# Interface variants of a minibinder against a deazaflavin-dependent oxidoreductase

The starting design was a 93-residue helical minibinder set against a largely hydrophobic surface of its target, a deazaflavin-dependent oxidoreductase (nitroreductase family) from Actinomycetota. All structures and binding outcomes described here were computed rather than measured.

Target sequence: MDLGAKILTTRWMVRLPIPIFRAGFGFVFGGRLLLLEHRGRKSGESRFVVIEAADREAPDRVVVASGFGPHAQWYRNLAAEPRCGVSIGWRRRVPARAELLGRDESRALIVRYAERRPAAWAVLRRSIQDATGEADPEIPMVRLHLRR

Starting design: SKYEDFRERLNDFFDELIADYEENGKSTDRLEKYREFALETLQERAEAAENGDLEGGELTEEQFEALLAAIYADVIGPEEAAEKFDDAFAADQ

In silico complex, binder last:
């Protein structure tokens, strides 16, 4: 049996990339995904979510999209406590600070994302439209400032 | 031990992938670097477990299988991975 076929036919057992990141293997996602460690605004407990890095503006600045809008739990948690942890590429649990971007800057960053990665944008846009039912949904952007 | 089992299987995975690349005349340098990082990461997790510092729990069998799939997909690239997935899915129907 071809190795690729065997590996891929068992991938349906994969549920979440969070355990892979937390085990230190986040580098397999090539910097296109990051693990965000954020603090629950009600519980105070650490929580984890995996999100796409929409842009890497600098070695210490990563932009992510809140695809389900301003009501996403991780987005609201960052609004209450902007200190967070980021694992991306070879970096693990780097202290970071979230900057929630305004409407105009978020729109500009989405336009740039769509131009750089049109296939990824098509998937993201379709997913958001399916989830919200809106033709032009609001997509807030967040800039993560990684320490050093 | 579970760490030793995963380590052996990870090496077997890379041995097979490297042999495939060699048969097709492809460079194996990236795979060898990948193996080094993966083995180092497993060792770090084993050491964390010995020290009681293992956040998020031990890596399960299912998670290890998912890790191998993620490594493979990263190595062959998104387009080839998608094609192999479509072929495998069609075969299961």
């Amino acid at each position: 049996m071809d190795l690729g076929a065997k590996i891929l036919t068992t991938r349906w057992m994969v549920r979440l990339p969070i355990p892979i990141f937390r085990a230190g293997f986040g580098f397999v996602f090539g910097g296109r995904l990051l693990l965000l460690e954020h603090r629950g605004r009600k519980s105070g407990e650490s929580r984890f979510v995996v999100i796409e890095a929409a842009d890497r503006e600098a070695p210490d600045r990563v932009v992510v999209a809140s695809g389900f809008g301003p009501h996403a739990q991780w987005y609201r948690n960052l609004a209450a406590e902007p200190r967070c942890g980021v694992s991306i590429g070879w970096r693990r649990r780097v202290p970071a600070r979230a900057e929630l971007l305004g409407r105009d800057e978020s729109r500009a960053l989405i336009v740039r994302y769509a131009e750089r990665r049109p296939a990824a944008w098509a998937v993201l846009r379709r997913s958001i439209q399916d989830a919200t039912g809106e033709a032009d949904p609001e997509i807030p952007m967040v800039r993560l400032h990684l320490r050093r | 031990s579970k760490y030793e089992d995963f380590r052996e299987r990870l090496n077997d995975f890379f041995d097979e992938l490297i042999a495939d690349y060699e048969e097709n005349g492809k460079s194996t340098d990236r795979l060898e670097k990948y193996r080094e990082f993966a083995l180092e990461t497993l060792q770090e997790r084993a050491e964390a477990a010995e020290n009681g510092d293992l956040e998020g729990g031990e890596l399960t069998e299912e998670q290890f299988e998912a890790l191998l799939a993620a490594i493979y997909a990263d190595v062959i690239g998104p387009e080839e991975a998608a094609e192999k997935f479509d072929d495998a899915f069609a075969a299961d129907q």

Binder helix 2 lay across target Ala23, Gly24, Phe25, Phe27 and Trp90, while helix 3 met target Pro19, Phe25 and Val28. Binder Glu44 and Glu55 formed salt bridges with target Arg92 and Arg93, respectively, and Phe85 in binder helix 4 rested against target Arg11. Each variant was made from, and compared with, the best design at that point, termed the template.

## Helices 3 and 4 along the target's N-terminal region

Q63Y replaced a helix 3 glutamine that touched target Pro19. The mutation was predicted to impair binding and was dropped. The variant could not be placed reliably on the target, so no contacts explained the result, although a rigid aromatic ring may have been hard to accommodate there.

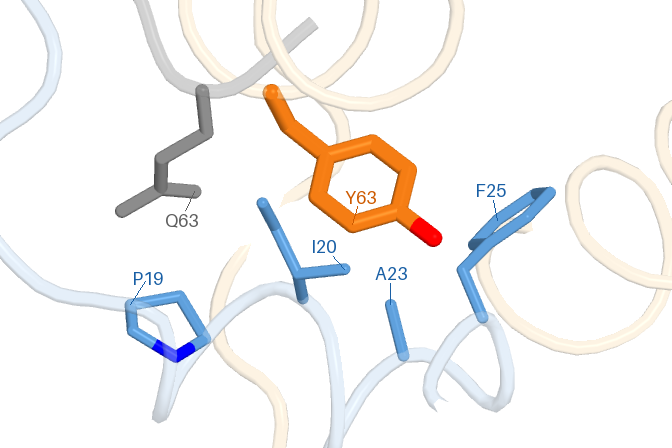
Q63Y, laid onto the template's pose, with the old side chain in gray, the new one in orange and target Pro19, Ile20, Ala23 and Phe25 in blue. Here and below, any dashes link polar atoms that lie close in one sampled model; the text goes by what most predictions agree on, which may be fewer bonds.

L67I altered a helix 3 leucine lying against target Phe25. It was predicted to improve binding greatly, and the variant became the template. Ile67 met both Phe25 and Ile20 of the target, the binder shifted, and its Thr41 gained contact with target Phe27. Since leucine and isoleucine are isomers, the benefit probably came from shape, with a branch nearer the backbone fitting this hydrophobic patch more closely.

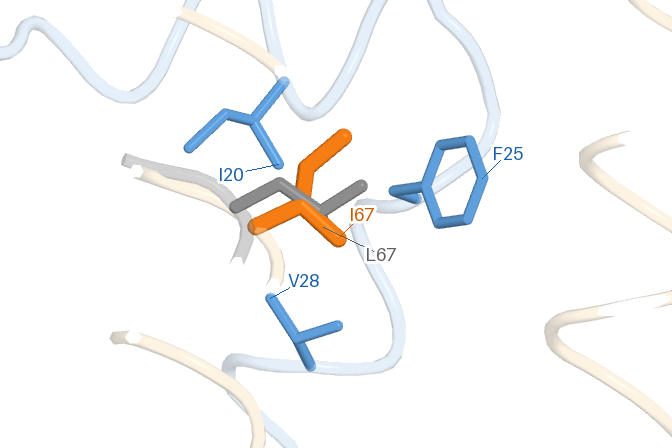
L67I beside target Ile20, Phe25 and Val28.

Farther along helix 3, D74F exchanged an aspartate touching target Val28 for phenylalanine. Predicted binding improved, and the mutation was kept. Phe74 reached target Met13, Phe29 and Arg32. In the shifted pose, binder Ala38, Ala70 and Phe85 gained contacts, while binder Phe13 and Glu16 left the target's N-terminus. The larger side chain plausibly spanned a gap that aspartate could not.

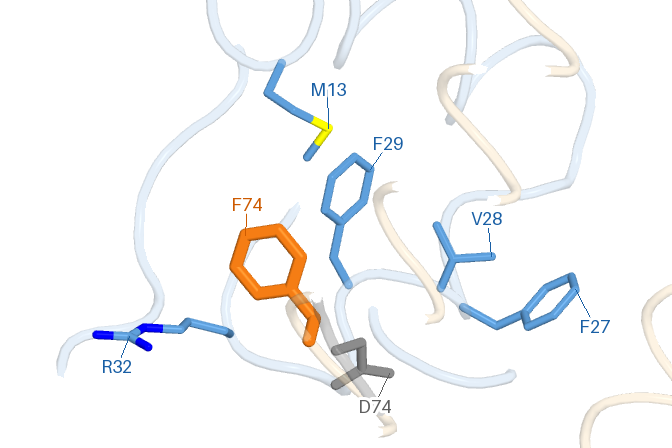
D74F among target Met13, Val28, Phe29 and Arg32.

F85Y added a hydroxyl to the helix 4 ring that now rested on target Gly30. Binding was predicted to stay about the same, and the template kept Phe85. The tyrosine lay against target Arg32 and Arg117 instead, apparently an even trade.

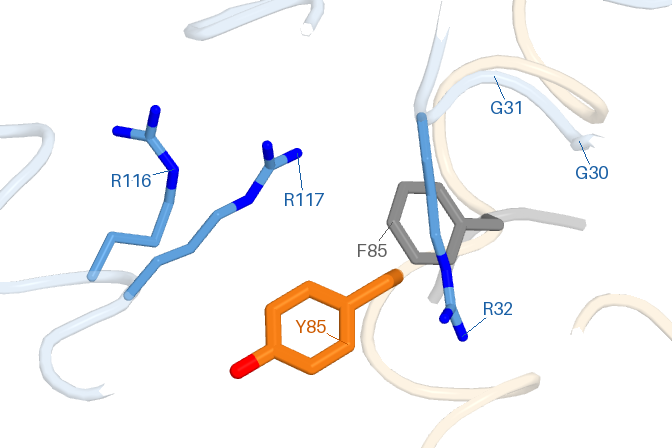
F85Y near target Gly30, Arg32 and Arg117.

A69Q lengthened a helix 3 residue that only grazed target Trp12. This change was predicted to improve binding and was carried forward. Gln69 formed a hydrogen bond with that tryptophan, and binder Ala73 came against target Ile7. Alanine had probably been too short to engage this surface.

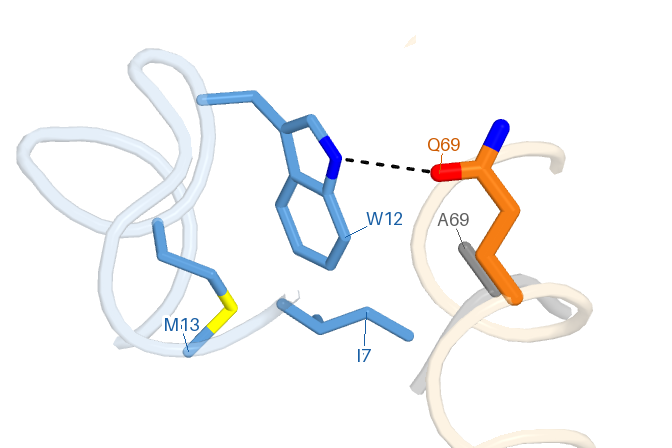
A69Q with target Ile7, Trp12 and Met13.

Q69M then replaced the glutamine bonded to target Trp12 with a nonpolar residue of similar size. Little change in binding was predicted, so Gln69 stayed. Met69 contacted target Ile7, which binder Ala73 no longer touched, and some helix 4 contacts rearranged. The hydrogen bond thus seemed replaceable by hydrophobic contact, provided the side chain reached the target.

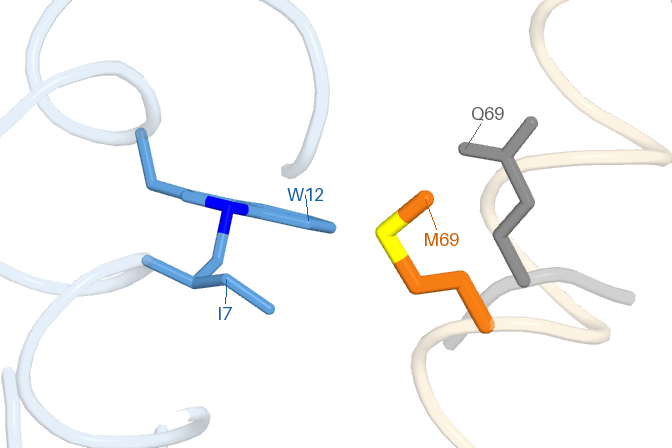
Q69M next to target Ile7 and Trp12.

## Helix 2 at target Gly24 and Phe25

T41S removed a methyl group from a threonine that sat against target Gly24 and Phe25 and hydrogen-bonded to target Arg92. The mutation was predicted to impair binding severely and was not kept. Ser41 still touched target Phe25, but its hydrogen bond moved to the Gly24 backbone, and the pose shifted. The methyl group may have both filled space and oriented the hydroxyl toward the arginine.

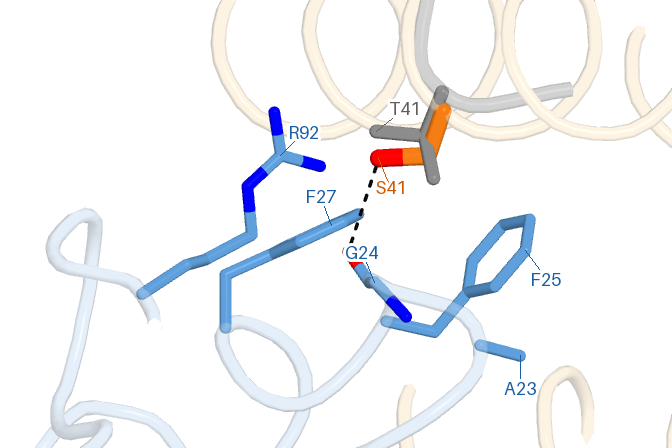
T41S amid target Gly24, Phe25, Phe27 and Arg92.

## Helices 3 and 4 near the target's arginines and N-terminus

F74E placed an acid where the binder's phenylalanine now contacted target Leu8, Phe29 and Arg32. Predicted binding was essentially unchanged, and Phe74 was retained. Glu74 formed a salt bridge with target Arg32, perhaps offsetting the lost hydrophobic contacts. Because glutamate matched phenylalanine, the original aspartate had more likely been limited by its length than by its charge.

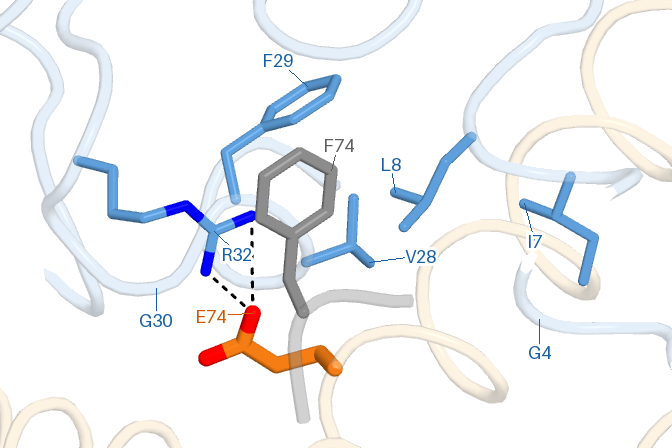
F74E facing target Leu8, Phe29 and Arg32.

In helix 4, A88M enlarged an alanine in marginal contact with target Arg56. It was predicted neither to improve nor to impair binding, and was set aside. Met88 settled against the arginine, but binder Asp92 lost its salt bridge to that residue and binder Phe89 left target Gly89, so gains and losses may have cancelled.

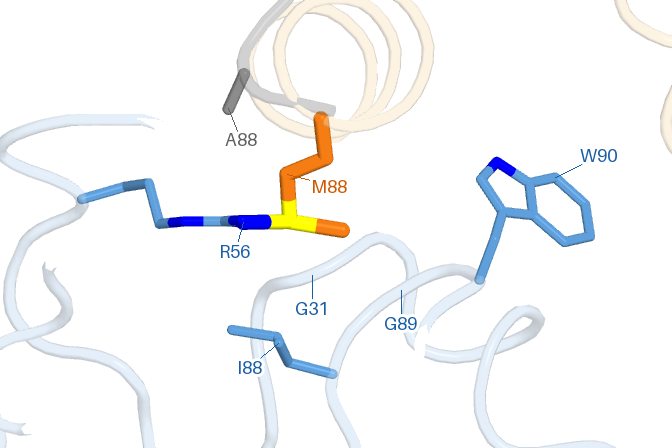
A88M close to target Arg56, Gly89 and Trp90.

D86L replaced a helix 4 aspartate that had no consistent partner on the target. With binding predicted to improve, this variant became the template. Leu86 contacted target Arg32, Leu33 and Arg117. The binder shifted, giving up contacts with target Arg56, Gly89 and Trp90, while its Glu79 and Asp87 formed salt bridges with target Arg32 and Arg117, respectively. Leucine probably suited target Leu33 and the aliphatic stems of the arginines, leaving nearby acids to pair with their charges.

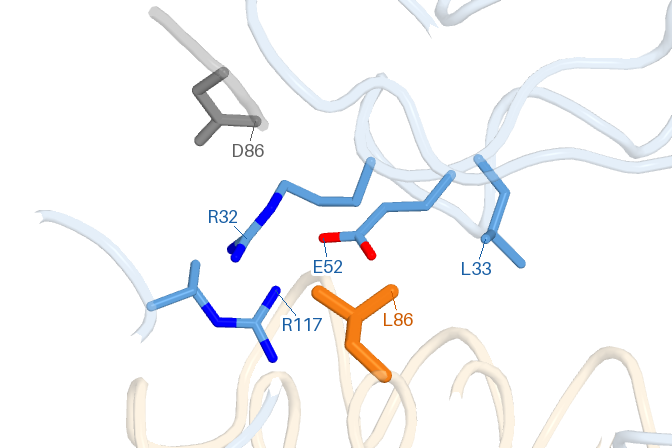
D86L with target Arg32, Leu33, Glu52 and Arg117, the earlier binder laid onto the variant's pose.

Y72V shortened a helix 3 tyrosine that lay over target Met1, Leu3 and Lys6. The effect on predicted binding was negligible, and Tyr72 remained. Val72 touched target Ile7 instead, suggesting that the ring's contacts at the target's N-terminus were either modest in value or readily replaced.

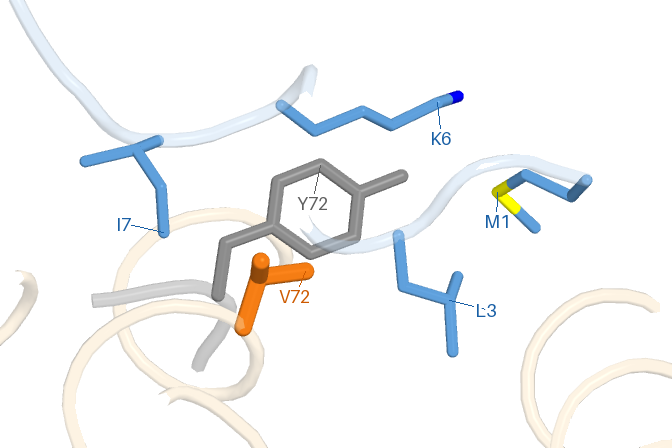
Y72V alongside target Met1, Leu3, Lys6 and Ile7.

D87A removed the helix 4 carboxylate that paired with target Arg117 and hydrogen-bonded to the backbone of target Ala120. The variant was predicted to bind about as well as the template and was not adopted. Ala87 met target Val123, while binder Glu79 took up a salt bridge with target Arg117, which may have compensated for the loss.

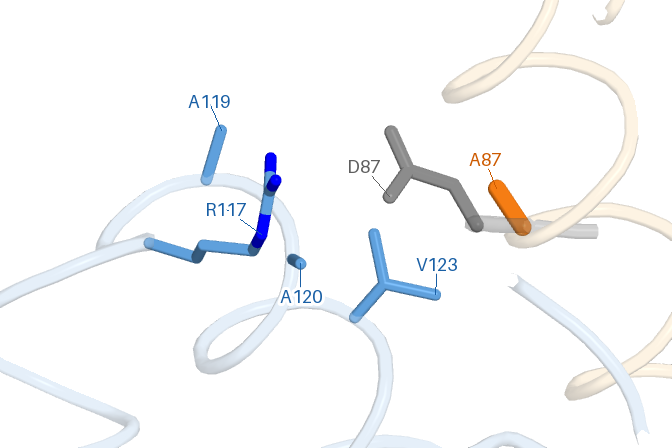
D87A near target Arg117, Ala120 and Val123.

## Helix 2 against target Phe27, Trp90 and Arg92

F37R substituted arginine for a binder ring that contacted target Phe27, Trp90 and Arg92. No appreciable change in binding was predicted, and the template stood. In a shifted pose, Arg37 still lay against both aromatic residues and hydrogen-bonded to the backbone of target Trp90, although binder Thr41 lost its bond to target Arg92. Arginine's long stem and flat tip could plausibly stand in for the ring.

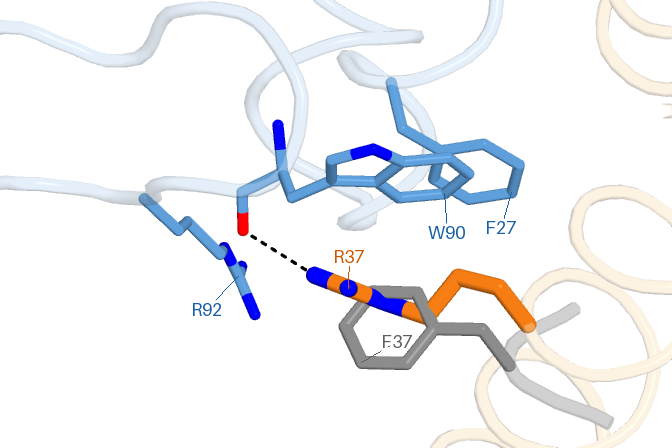
F37R beside target Phe27, Trp90 and Arg92.

E44Q neutralized the binder glutamate that formed a salt bridge with target Arg92. Predicted binding held roughly level, and Glu44 was kept. The glutamine only brushed the arginine, implying that this charge pair contributed little, as is common for salt bridges exposed to water.

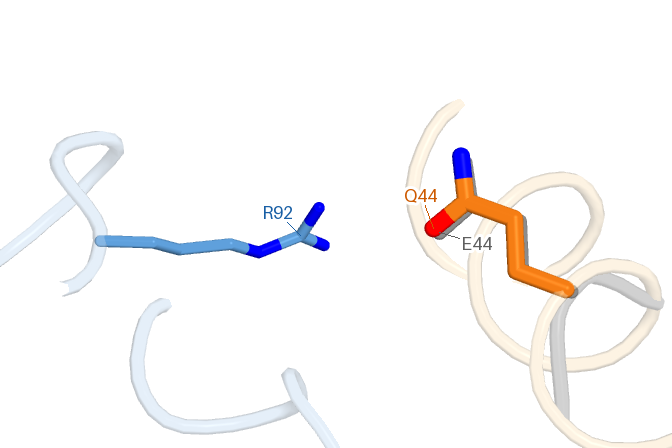
E44Q opposite target Arg92.

F37E put a negative charge in place of the phenylalanine lying against target Phe27, Trp90 and Arg92. Binding was again predicted to be similar, leaving Phe37 in place. Glu37 maintained both aromatic contacts and formed a salt bridge with target Arg92 as the pose shifted. Tolerance of either charge suggested that covering the target's two rings mattered more here than the chemistry of the side chain's tip.

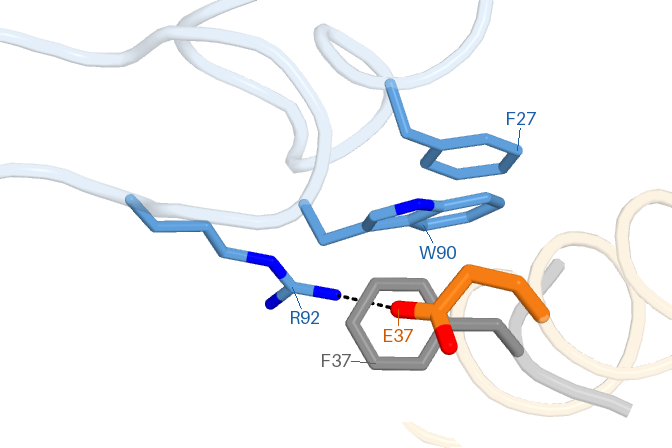
F37E with target Phe27, Trp90 and Arg92.

A38Y introduced a tyrosine where a binder alanine touched target Phe27. It was predicted to impair binding sharply and was discarded. Tyr38 contacted target Phe27 and Val28, but binder Lys33 parted from target Trp90, and binder Phe37 and Thr41 both lost their interactions with target Arg92. The added bulk probably kept helix 2 from seating closely.

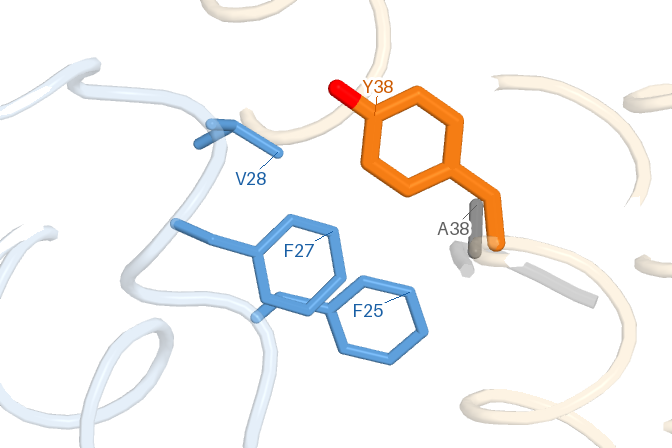
A38Y next to target Phe25, Phe27 and Val28.

## The interface as a whole

The best design carried L67I+A69Q+D74F+D86L and was predicted to bind far better than the starting design, with a confidently modelled interface.

Final design: SKYEDFRERLNDFFDELIADYEENGKSTDRLEKYREFALETLQERAEAAENGDLEGGELTEEQFEAILQAIYAFVIGPEEAAEKFLDAFAADQ

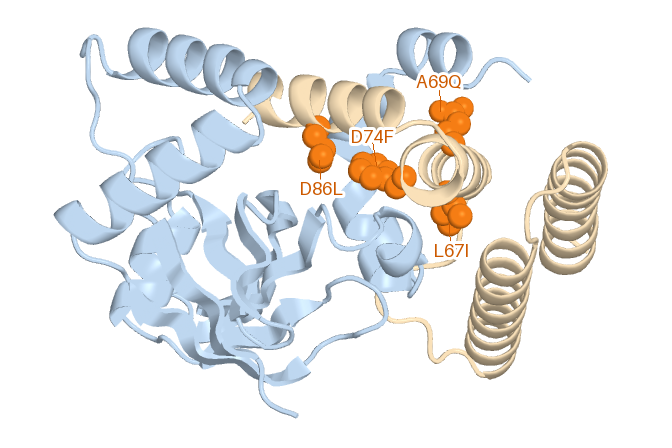
The final complex, with the target in pale blue, the binder in pale orange and the side chains changed by L67I+A69Q+D74F+D86L as orange spheres.

The predictions favored a close fit to the target's hydrophobic stretch from Pro19 to Phe29. The binder positions facing it were the most sensitive: isoleucine was preferred at 67 against target Ile20 and Phe25, threonine at 41 between target Gly24, Phe25 and Arg92, and a small alanine at 38 against target Phe27.

Around this core, they favored side chains long enough to reach the target, with more latitude in chemistry. Glutamine or methionine served at binder position 69, phenylalanine or glutamate at 74, and phenylalanine, arginine or glutamate at 37. Leucine was preferred at 86, facing target Leu33 and the neighboring arginines. The salt bridges made by binder positions 44 and 87 were individually dispensable, and the mutations at 72, 85 and 88 made little difference.

The choices to avoid, according to the predictions, were tyrosine at binder position 38 or 63, serine at 41, leucine at 67, alanine at 69, and a short, charged aspartate at 74 or 86.